The target is the small subunit of 3-isopropylmalate dehydratase: MKGKVIRYNQKNINTDLIIPARYLTSSDSNLLALHCMEDLDPQFTQKMRKNDYSVLVAGSNFGCGSSREHAPLALKSIGIKIIIAPSFARIFFRNAINIGLKIIEFSEISSIFTGDILDINLKEGLIKNLTRNEDYAIQKNPKFLQEIINEGGLVNFARRNYFSPK

The starting design is a 90-residue minibinder: MEAREEAREVVRKVLSGEMEAKDITIREAKLILKLLLSDPDASASAFKVLMEYYKALTGKDVTNDGEAADAFWYIYDRVLEGGYDFDLDR

Folding the sequences together gives this model.
């Protein structure tokens, strides 16, 4: 998968910064997308519309704070396909997998900048930075979690396999 | 009996009423989780048995796909706390 990077250096980007509590009265993905990251960067949604970014790179403990399923939903809805950070809050990690938002734990993010084009191979645990001609090795997700993510997430998997009339 | 076939037999017994979900061991639950993800013909049956296992453990019903996801993570945590390596093939 190839994607263009948008990067924020801050550690501890919490769920309030990802999607402010004032927008949680709705699960409308379009509304959540419109206000995604608004309190972190008021220009985030404009940058997303203008630059075709799909890879978010952020500091450690991404998605900390209160449990908020709207946070990974907002990020997925604005067009983020993969998030790279040194670590993720446990609840954010699971909420991302529930909806099939790909996440990568990778600590050496200092060499990756906004605008970089990454070629990401989760199966091989390899990131190629095509812009800077650099290769990064990453830890692979557990094999079964990767399969759930590839099917569009655990919620979609449960709907198809448990609640489907077929 | 191979691990995959053992998991299929437990799933069959629970669905037929020969075995109660409360009697599923942590090892058997791990095997059923692995079956769920590796055998598309067994996925729905395995998921259903895991939800009955969750109900037996917690007393909570699973009424929607979000609750099913929560139940999955509950079972996942128990399997890890039981000390089994989820990727036996490594």
């Amino acid at each position: 998968m190839k994607g263009k990077v948008i990067r924020y250096n801050q550690k501890n980007i919490n769920t309030d910064l990802i999607i402010p509590a004032r927008y949680l009265t709705s699960s409308d993905s379009n509304l959540l997308a419109l206000h995604c990251m608004e309190d972190l960067d008021p220009q985030f949604t404009q940058k997303m519309r203008k630059n075709d970014y799909s890879v978010l790179v952020a500091g450690s403990n991404f998605g900390c704070g209160s449990s908020r399923e709207h946070a990974p939903l907002a990020l997925k809805s604005i067009g983020i396909k993969i998030i790279i950070a040194p670590s993720f809050a446990r609840i954010f990690f699971r909420n991302a997998i529930n909806i099939g938002l790909k996440i990568i734990e990778f600590s050496e993010i200092s060499s990756i900048f906004t605008g970089d084009i990454l070629d990401i191979n989760l199966k091989e645990g390899l990131i190629k930075n095509l812009t800077r001609n650099e290769d990064y090795a990453i830890q692979k997700n557990p094999k079964f979690l990767q399969e759930i993510i590839n099917e569009g997430g655990l919620v979609n998997f449960a709907r198809r396999n448990y609640f489907s009339p077929k | 009996m191979e691990a995959r076939e053992e998991a299929r037999e437990v799933v069959r017994k629970v669905l037929s009423g020969e075995m109660e979900a409360k009697d599923i061991t942590i090892r058997e639950a791990k095997l059923i989780l692995k079956l769920l993800l590796s055998d598309p013909d067994a996925s729905a049956s395995a998921f259903k048995v895991l939800m009955e296992y969750y109900k037996a453990l917690t007393g909570k019903d699973v009424t929607n796909d979000g609750e099913a996801a929560d139940a999955f993570w509950y079972i996942y945590d128990r399997v890890l706390e039981g000390g089994y390596d989820f990727d036996l093939d490594r």

The site is mostly helical. The target's Phe144, Ile148, Leu154, Phe157 and Tyr162 form a greasy surface, with Arg90, Arg94 and Arg159 adding positive charge, and the binder meets it with helices 2, 3 and 4. All structures and outcomes here are computed, not measured: a model predicts each interface and scores it.

What does D87Q do in a binder loop? The score is about level with the start, which stays. Neither aspartate nor glutamine makes a lasting target contact here, which may be why removing the charge matters little.

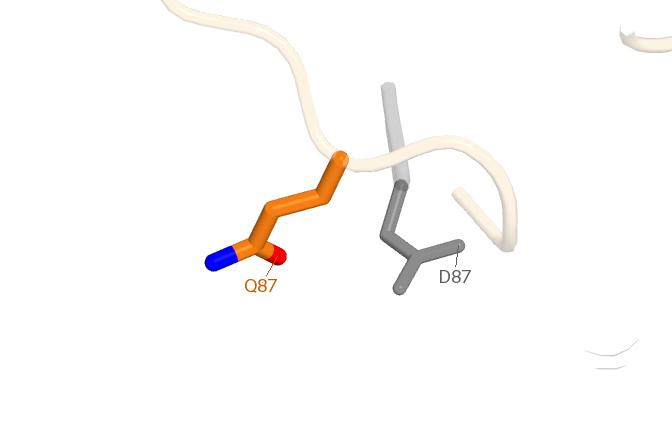
D87Q, with the old side chain in gray overlaid on the new in orange; target residues, blue in other close-ups, are too distant to appear. Only one of the repeated predictions is pictured each time, with dashes for its possible hydrogen bonds; only those that persist from model to model count as bonds in the text.

How do K48F and F86V fare together? This mutant is inferior by the score. In helix 3, Phe48 rests on the target's Tyr162, as lysine did. The loop's Val86 picks up the target's Phe144, and the binder's Ala68 reaches its Phe163. These added contacts don't explain the decline.

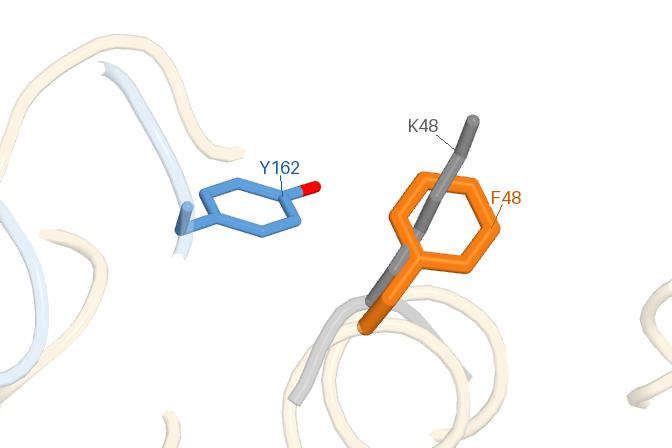
K48F beside the target's Tyr162.

What if the binder's loop takes V62E? The score rates it inferior to the start. Valine lay against the target's Tyr162, but glutamate finds no stable partner. The binder shifts, and its Asp65 stops packing against the target's Arg159. A charged group probably suits this aromatic neighbor less well than a small hydrophobic one.

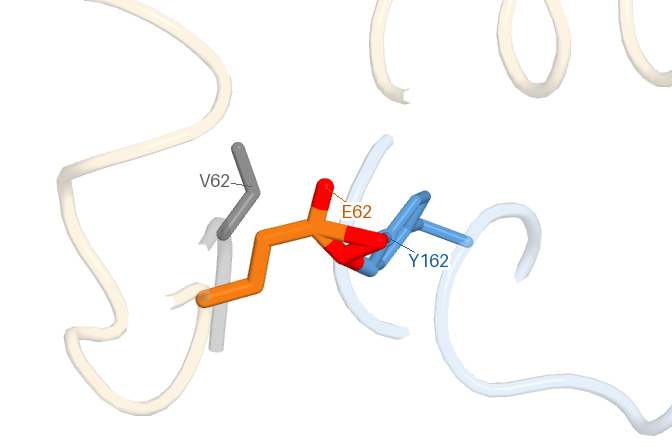
V62E near the target's Tyr162, with the old binder overlaid on the new pose.

What comes of pairing F47R with D65N? The result is far inferior by the score, and the model cannot place the binder reliably. In helix 3, Phe47 had covered the target's Phe157, Ala158 and Tyr162, while Asp65 in helix 4 formed a salt bridge with the target's Arg159. Putting charge into a greasy patch could hurt, as could losing the bridge, and this mutant cannot separate the two.

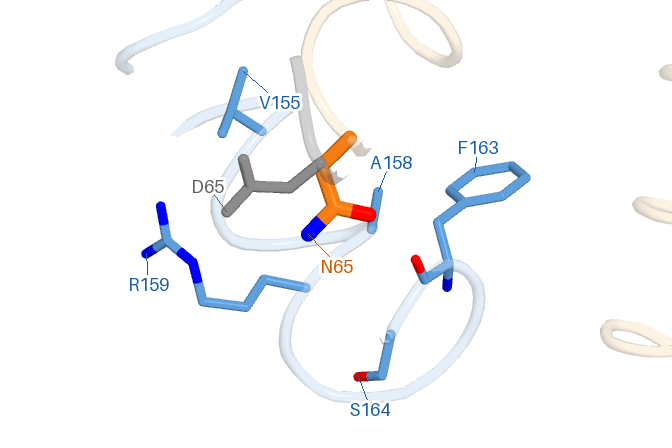
D65N with the target's Val155, Ala158, Arg159 and Phe163.

How does helix 4 respond to A69Y? By the score it is far inferior, again without a dependable pose. The binder's Ala69 sat directly against the target's Leu154, so there is probably no room for a tyrosine ring.

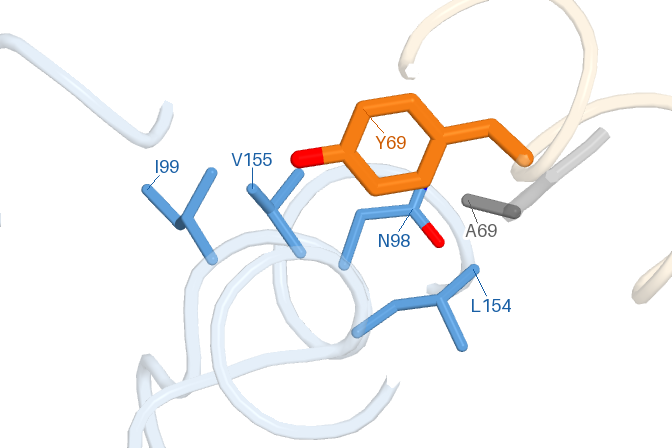
A69Y with the target's Asn98, Ile99, Leu154 and Val155.

What about L36M and L37I, neighbors in helix 2? This mutant is far superior by the score and becomes the best design so far, so both changes carry forward. Ile37 keeps leucine's contacts with the target's Phe144, Ile148 and Phe157. Met36 only grazes the target's Phe157 and Tyr162, where leucine had pressed on Phe157.

Elsewhere, the binder's Lys34 gains the target's Phe144, its Tyr76 gains the target's Leu145, and its Asp87 hydrogen-bonds to the backbone of the target's Lys143. The binder's Lys48 leaves the target's Tyr162. The reshaped hydrophobic pair may let the binder settle more closely around Phe144, though neither change can be credited alone.

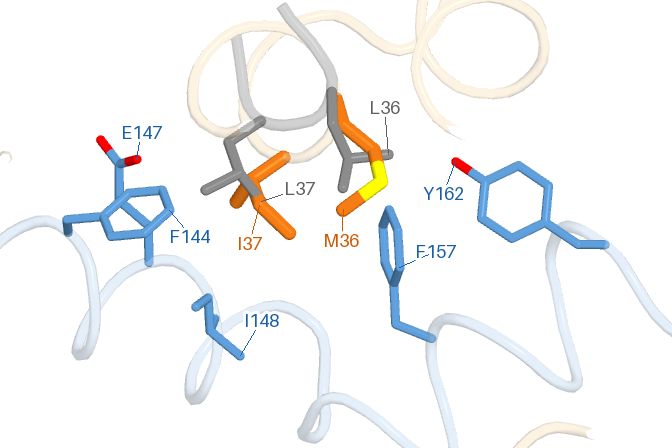
L36M and L37I with the target's Phe144, Glu147, Ile148, Phe157 and Tyr162.

Where do S38A and F86W lead? They give a score far inferior to that of the best design so far. Position 38 in helix 2 has no consistent target contact either way. The binder's Phe86 now leans on the target's Phe144, but tryptophan loses that contact, and neighboring Asp87 loses a hydrogen bond to the same residue's backbone. The larger ring may unsettle the loop, although S38A could contribute.

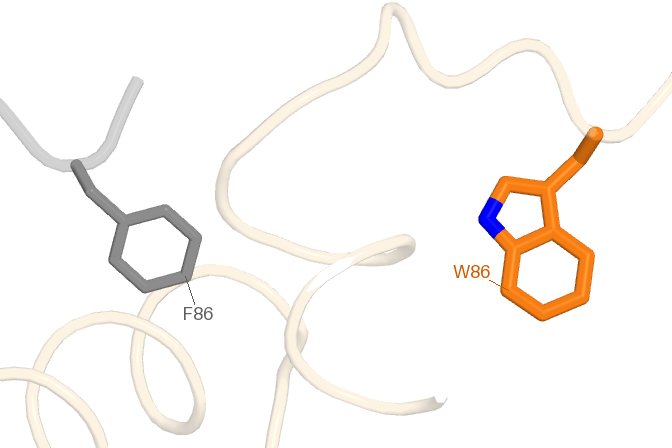
F86W, with the old binder overlaid on the new pose and no target residue near enough to draw.

What happens with M36F plus F47A? The pair is far inferior by the score. Phe36 packs against the target's Phe157, while Ala47 keeps the target's Tyr162 but gives up its Phe163. The binder's Ser43 gains a hydrogen bond to the target's Asn161, and its Asp87 loses the one to the target's Phe144. Plausibly, a ring added on helix 2 cannot replace one removed from helix 3.

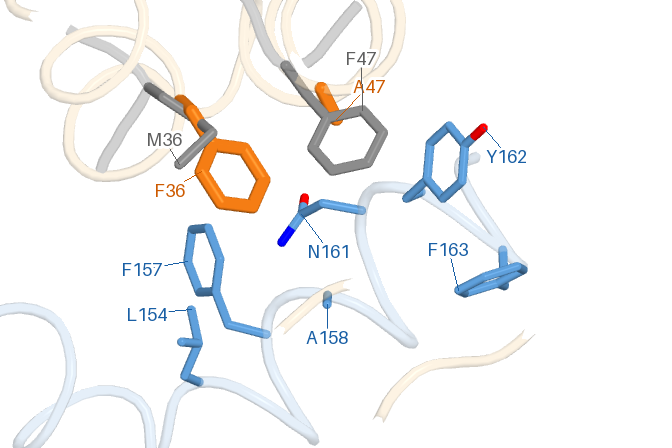
M36F and F47A with target residues including Phe157, Asn161, Tyr162 and Phe163.

How does S43I play out in helix 3? The score marks it as far inferior. Serine hydrogen-bonded to the target's Tyr162 through both side chain and backbone, whereas isoleucine lies against the target's Phe157 and Asn161. The binder's Ala68 gains the target's Phe163, but its Asp87 again loses the bond to the target's Phe144. A small polar residue seems to fit here better than a branched hydrophobic one.

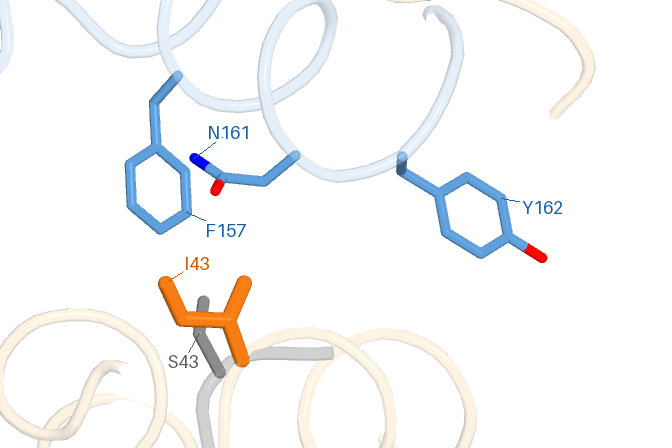
S43I with the target's Phe157, Asn161 and Tyr162.

What if helix 4 carries both D65L and Y76E? This mutant scores as far inferior. Leucine adds contact with the target's Phe163 but cannot form the salt bridge to its Arg159. Glu76 trades tyrosine's packing on the target's Phe144 and Leu145 for a salt bridge with its Arg94, and the binder's Lys34, Ile37 and Asp87 each lose a contact. The new ion pair apparently does not repay these losses.

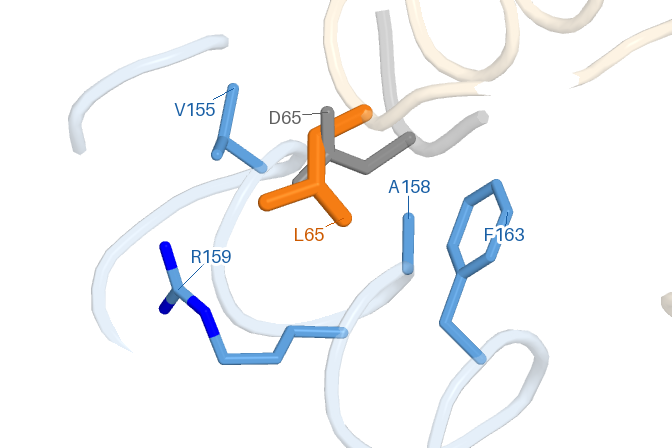
D65L with the target's Val155, Ala158, Arg159 and Phe163.

And D65Y on its own? It is also far inferior by the score. Tyrosine keeps aspartate's contacts with the target's Val155, Ala158 and Arg159 and adds Phe163, but the salt bridge is gone. With just one residue changed, this suggests that the negative charge is worth more than extra packing.

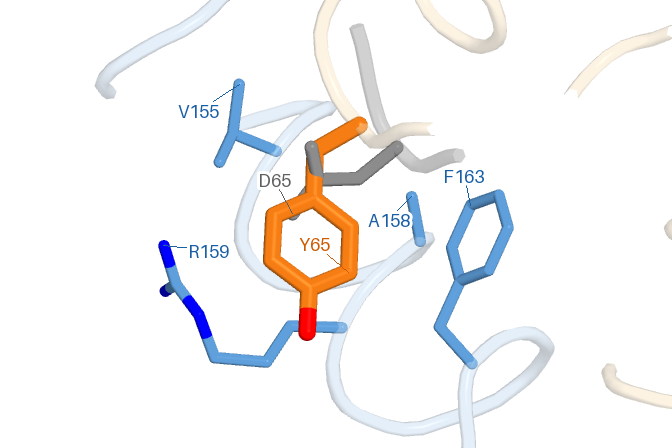
D65Y with the target's Val155, Ala158, Arg159 and Phe163.

What does D65E do at the same spot? It is superior by the score, and joins Met36 and Ile37 in the best design so far. Glutamate keeps the salt bridge with the target's Arg159 and, being one carbon longer, also reaches its Phe163. The binder's Ser43 gains contact with the target's Asn161 as well. Leucine and tyrosine touched Phe163 too, so the likely advantage is having reach and charge together.

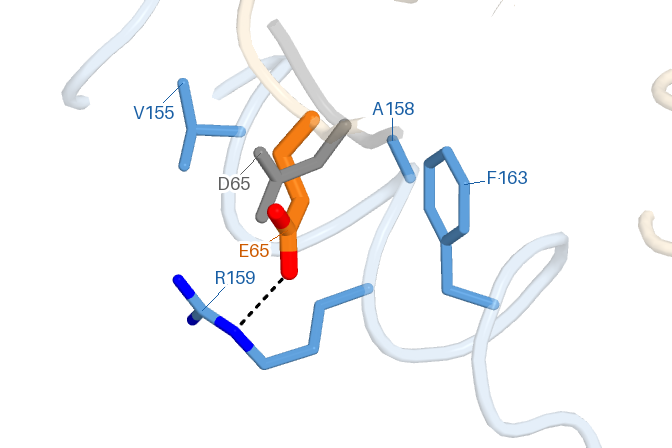
D65E with the target's Val155, Ala158, Arg159 and Phe163.

How do L33M and T63R compare? The score is essentially unchanged, and neither change is kept. Before and after, position 33 in helix 2 merely brushes the target's Phe144, and loop position 63 brushes its Phe163. Such marginal contacts probably leave some freedom of choice.

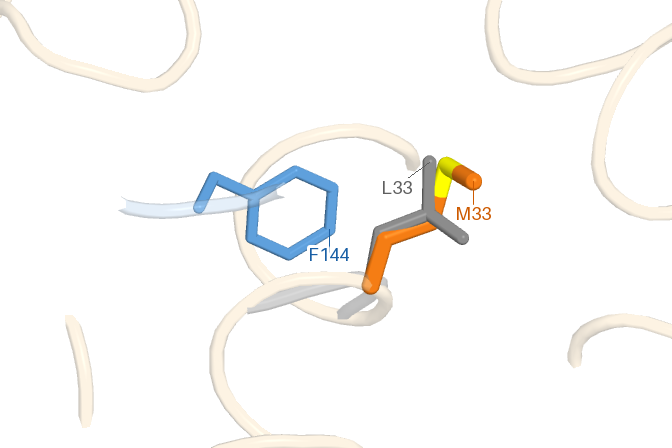
L33M beside the target's Phe144.

What follows from A68I with W73G in helix 4? The mutant is far inferior by the score, and its placement on the target is uncertain. The binder's Trp73 had spanned the target's Arg94, Ile97, Leu145 and Leu154 and hydrogen-bonded to its Asn98. Glycine removes that whole side chain and tends to destabilize helices. Ala68 only skimmed the target's Ala158 and Phe163, but a bulkier isoleucine there may share the blame.

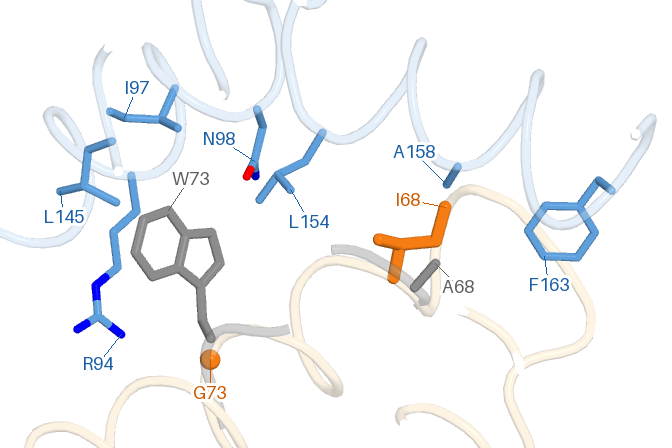
A68I and W73G overlaid on the earlier design's pose, with the target's Arg94, Ile97, Asn98, Leu145, Leu154, Ala158 and Phe163.

What is the effect of Y76W? The score puts it far below the best design so far. Tyrosine sat on the target's Phe144 and Leu145, whereas tryptophan just grazes its Arg94. The binder moves, with helix 3 gaining contacts as helix 2 loses some with the target's Phe144, Glu147 and Ile148. The double ring probably does not fit where tyrosine did.

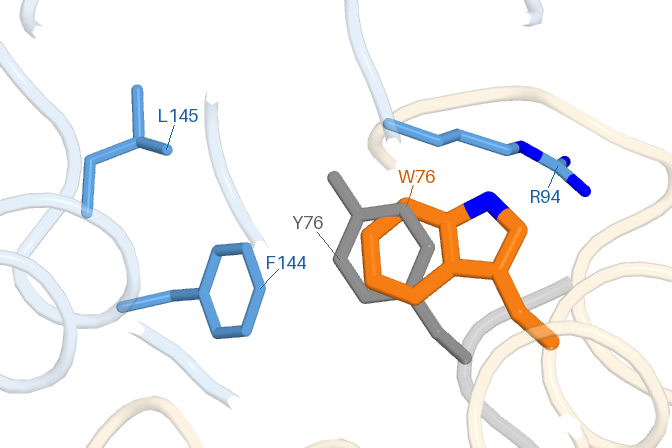
Y76W with the target's Arg94, Phe144 and Leu145.

How about Y76F? It too is far inferior by the score, although only a hydroxyl is removed. Phe76 holds the target's Phe144 but loses Leu145. The binder's Lys48 regains the target's Tyr162, but its Glu65 and Asp87 lose their bonds to the target's Arg159 and Lys143, respectively. The hydroxyl may help seat the ring, though the contacts don't show why the effects spread so far.

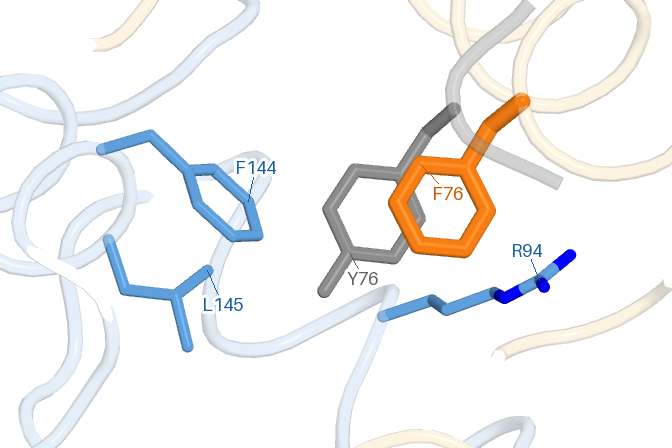
Y76F with the target's Arg94, Phe144 and Leu145.

The best design overall carries L36M, L37I and D65E, is far superior to the start by the score, and has a confidently predicted interface: MEAREEAREVVRKVLSGEMEAKDITIREAKLILKLMISDPDASASAFKVLMEYYKALTGKDVTNEGEAADAFWYIYDRVLEGGYDFDLDR

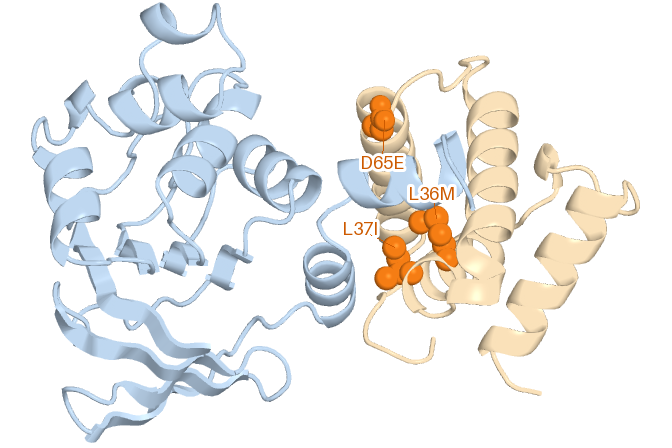
The final complex, with the target in pale blue, the binder in pale orange and the side chains that differ from the start as orange spheres.

The predictions favor a binder that covers this target's hydrophobic surface with closely fitting side chains. Met36 and Ile37, favored as a pair, lie over the target's Phe144, Ile148 and Phe157. The binder's Phe47, Met51 and Val62 surround the target's Tyr162. Helix 4 supplies a small Ala69 against the target's Leu154, broad aromatic contact through Phe72 and Trp73, and Tyr76, for which neither phenylalanine nor tryptophan substitutes.

Among the polar contacts, the predictions favor an acid at binder position 65, preferably glutamate, facing the target's Arg159, and a small serine at 43. The binder's Asp77 pairs with the target's Arg90 and Arg94, and its Phe86 and Asp87 hold a loop against the target's Lys143 and Phe144. The binder's Met51, Phe72 and Asp77 are never varied, and its Phe47, Trp73 and Phe86 change only alongside other residues, so their individual importance is less certain.

For predicted binding, avoid bulk at binder positions 43 and 69, a negative charge at 62, a neutral residue at 65, and the loss of the large aromatic side chains. Extra hydrophobic contact is a poor trade here when it costs a salt bridge or hydrogen bond.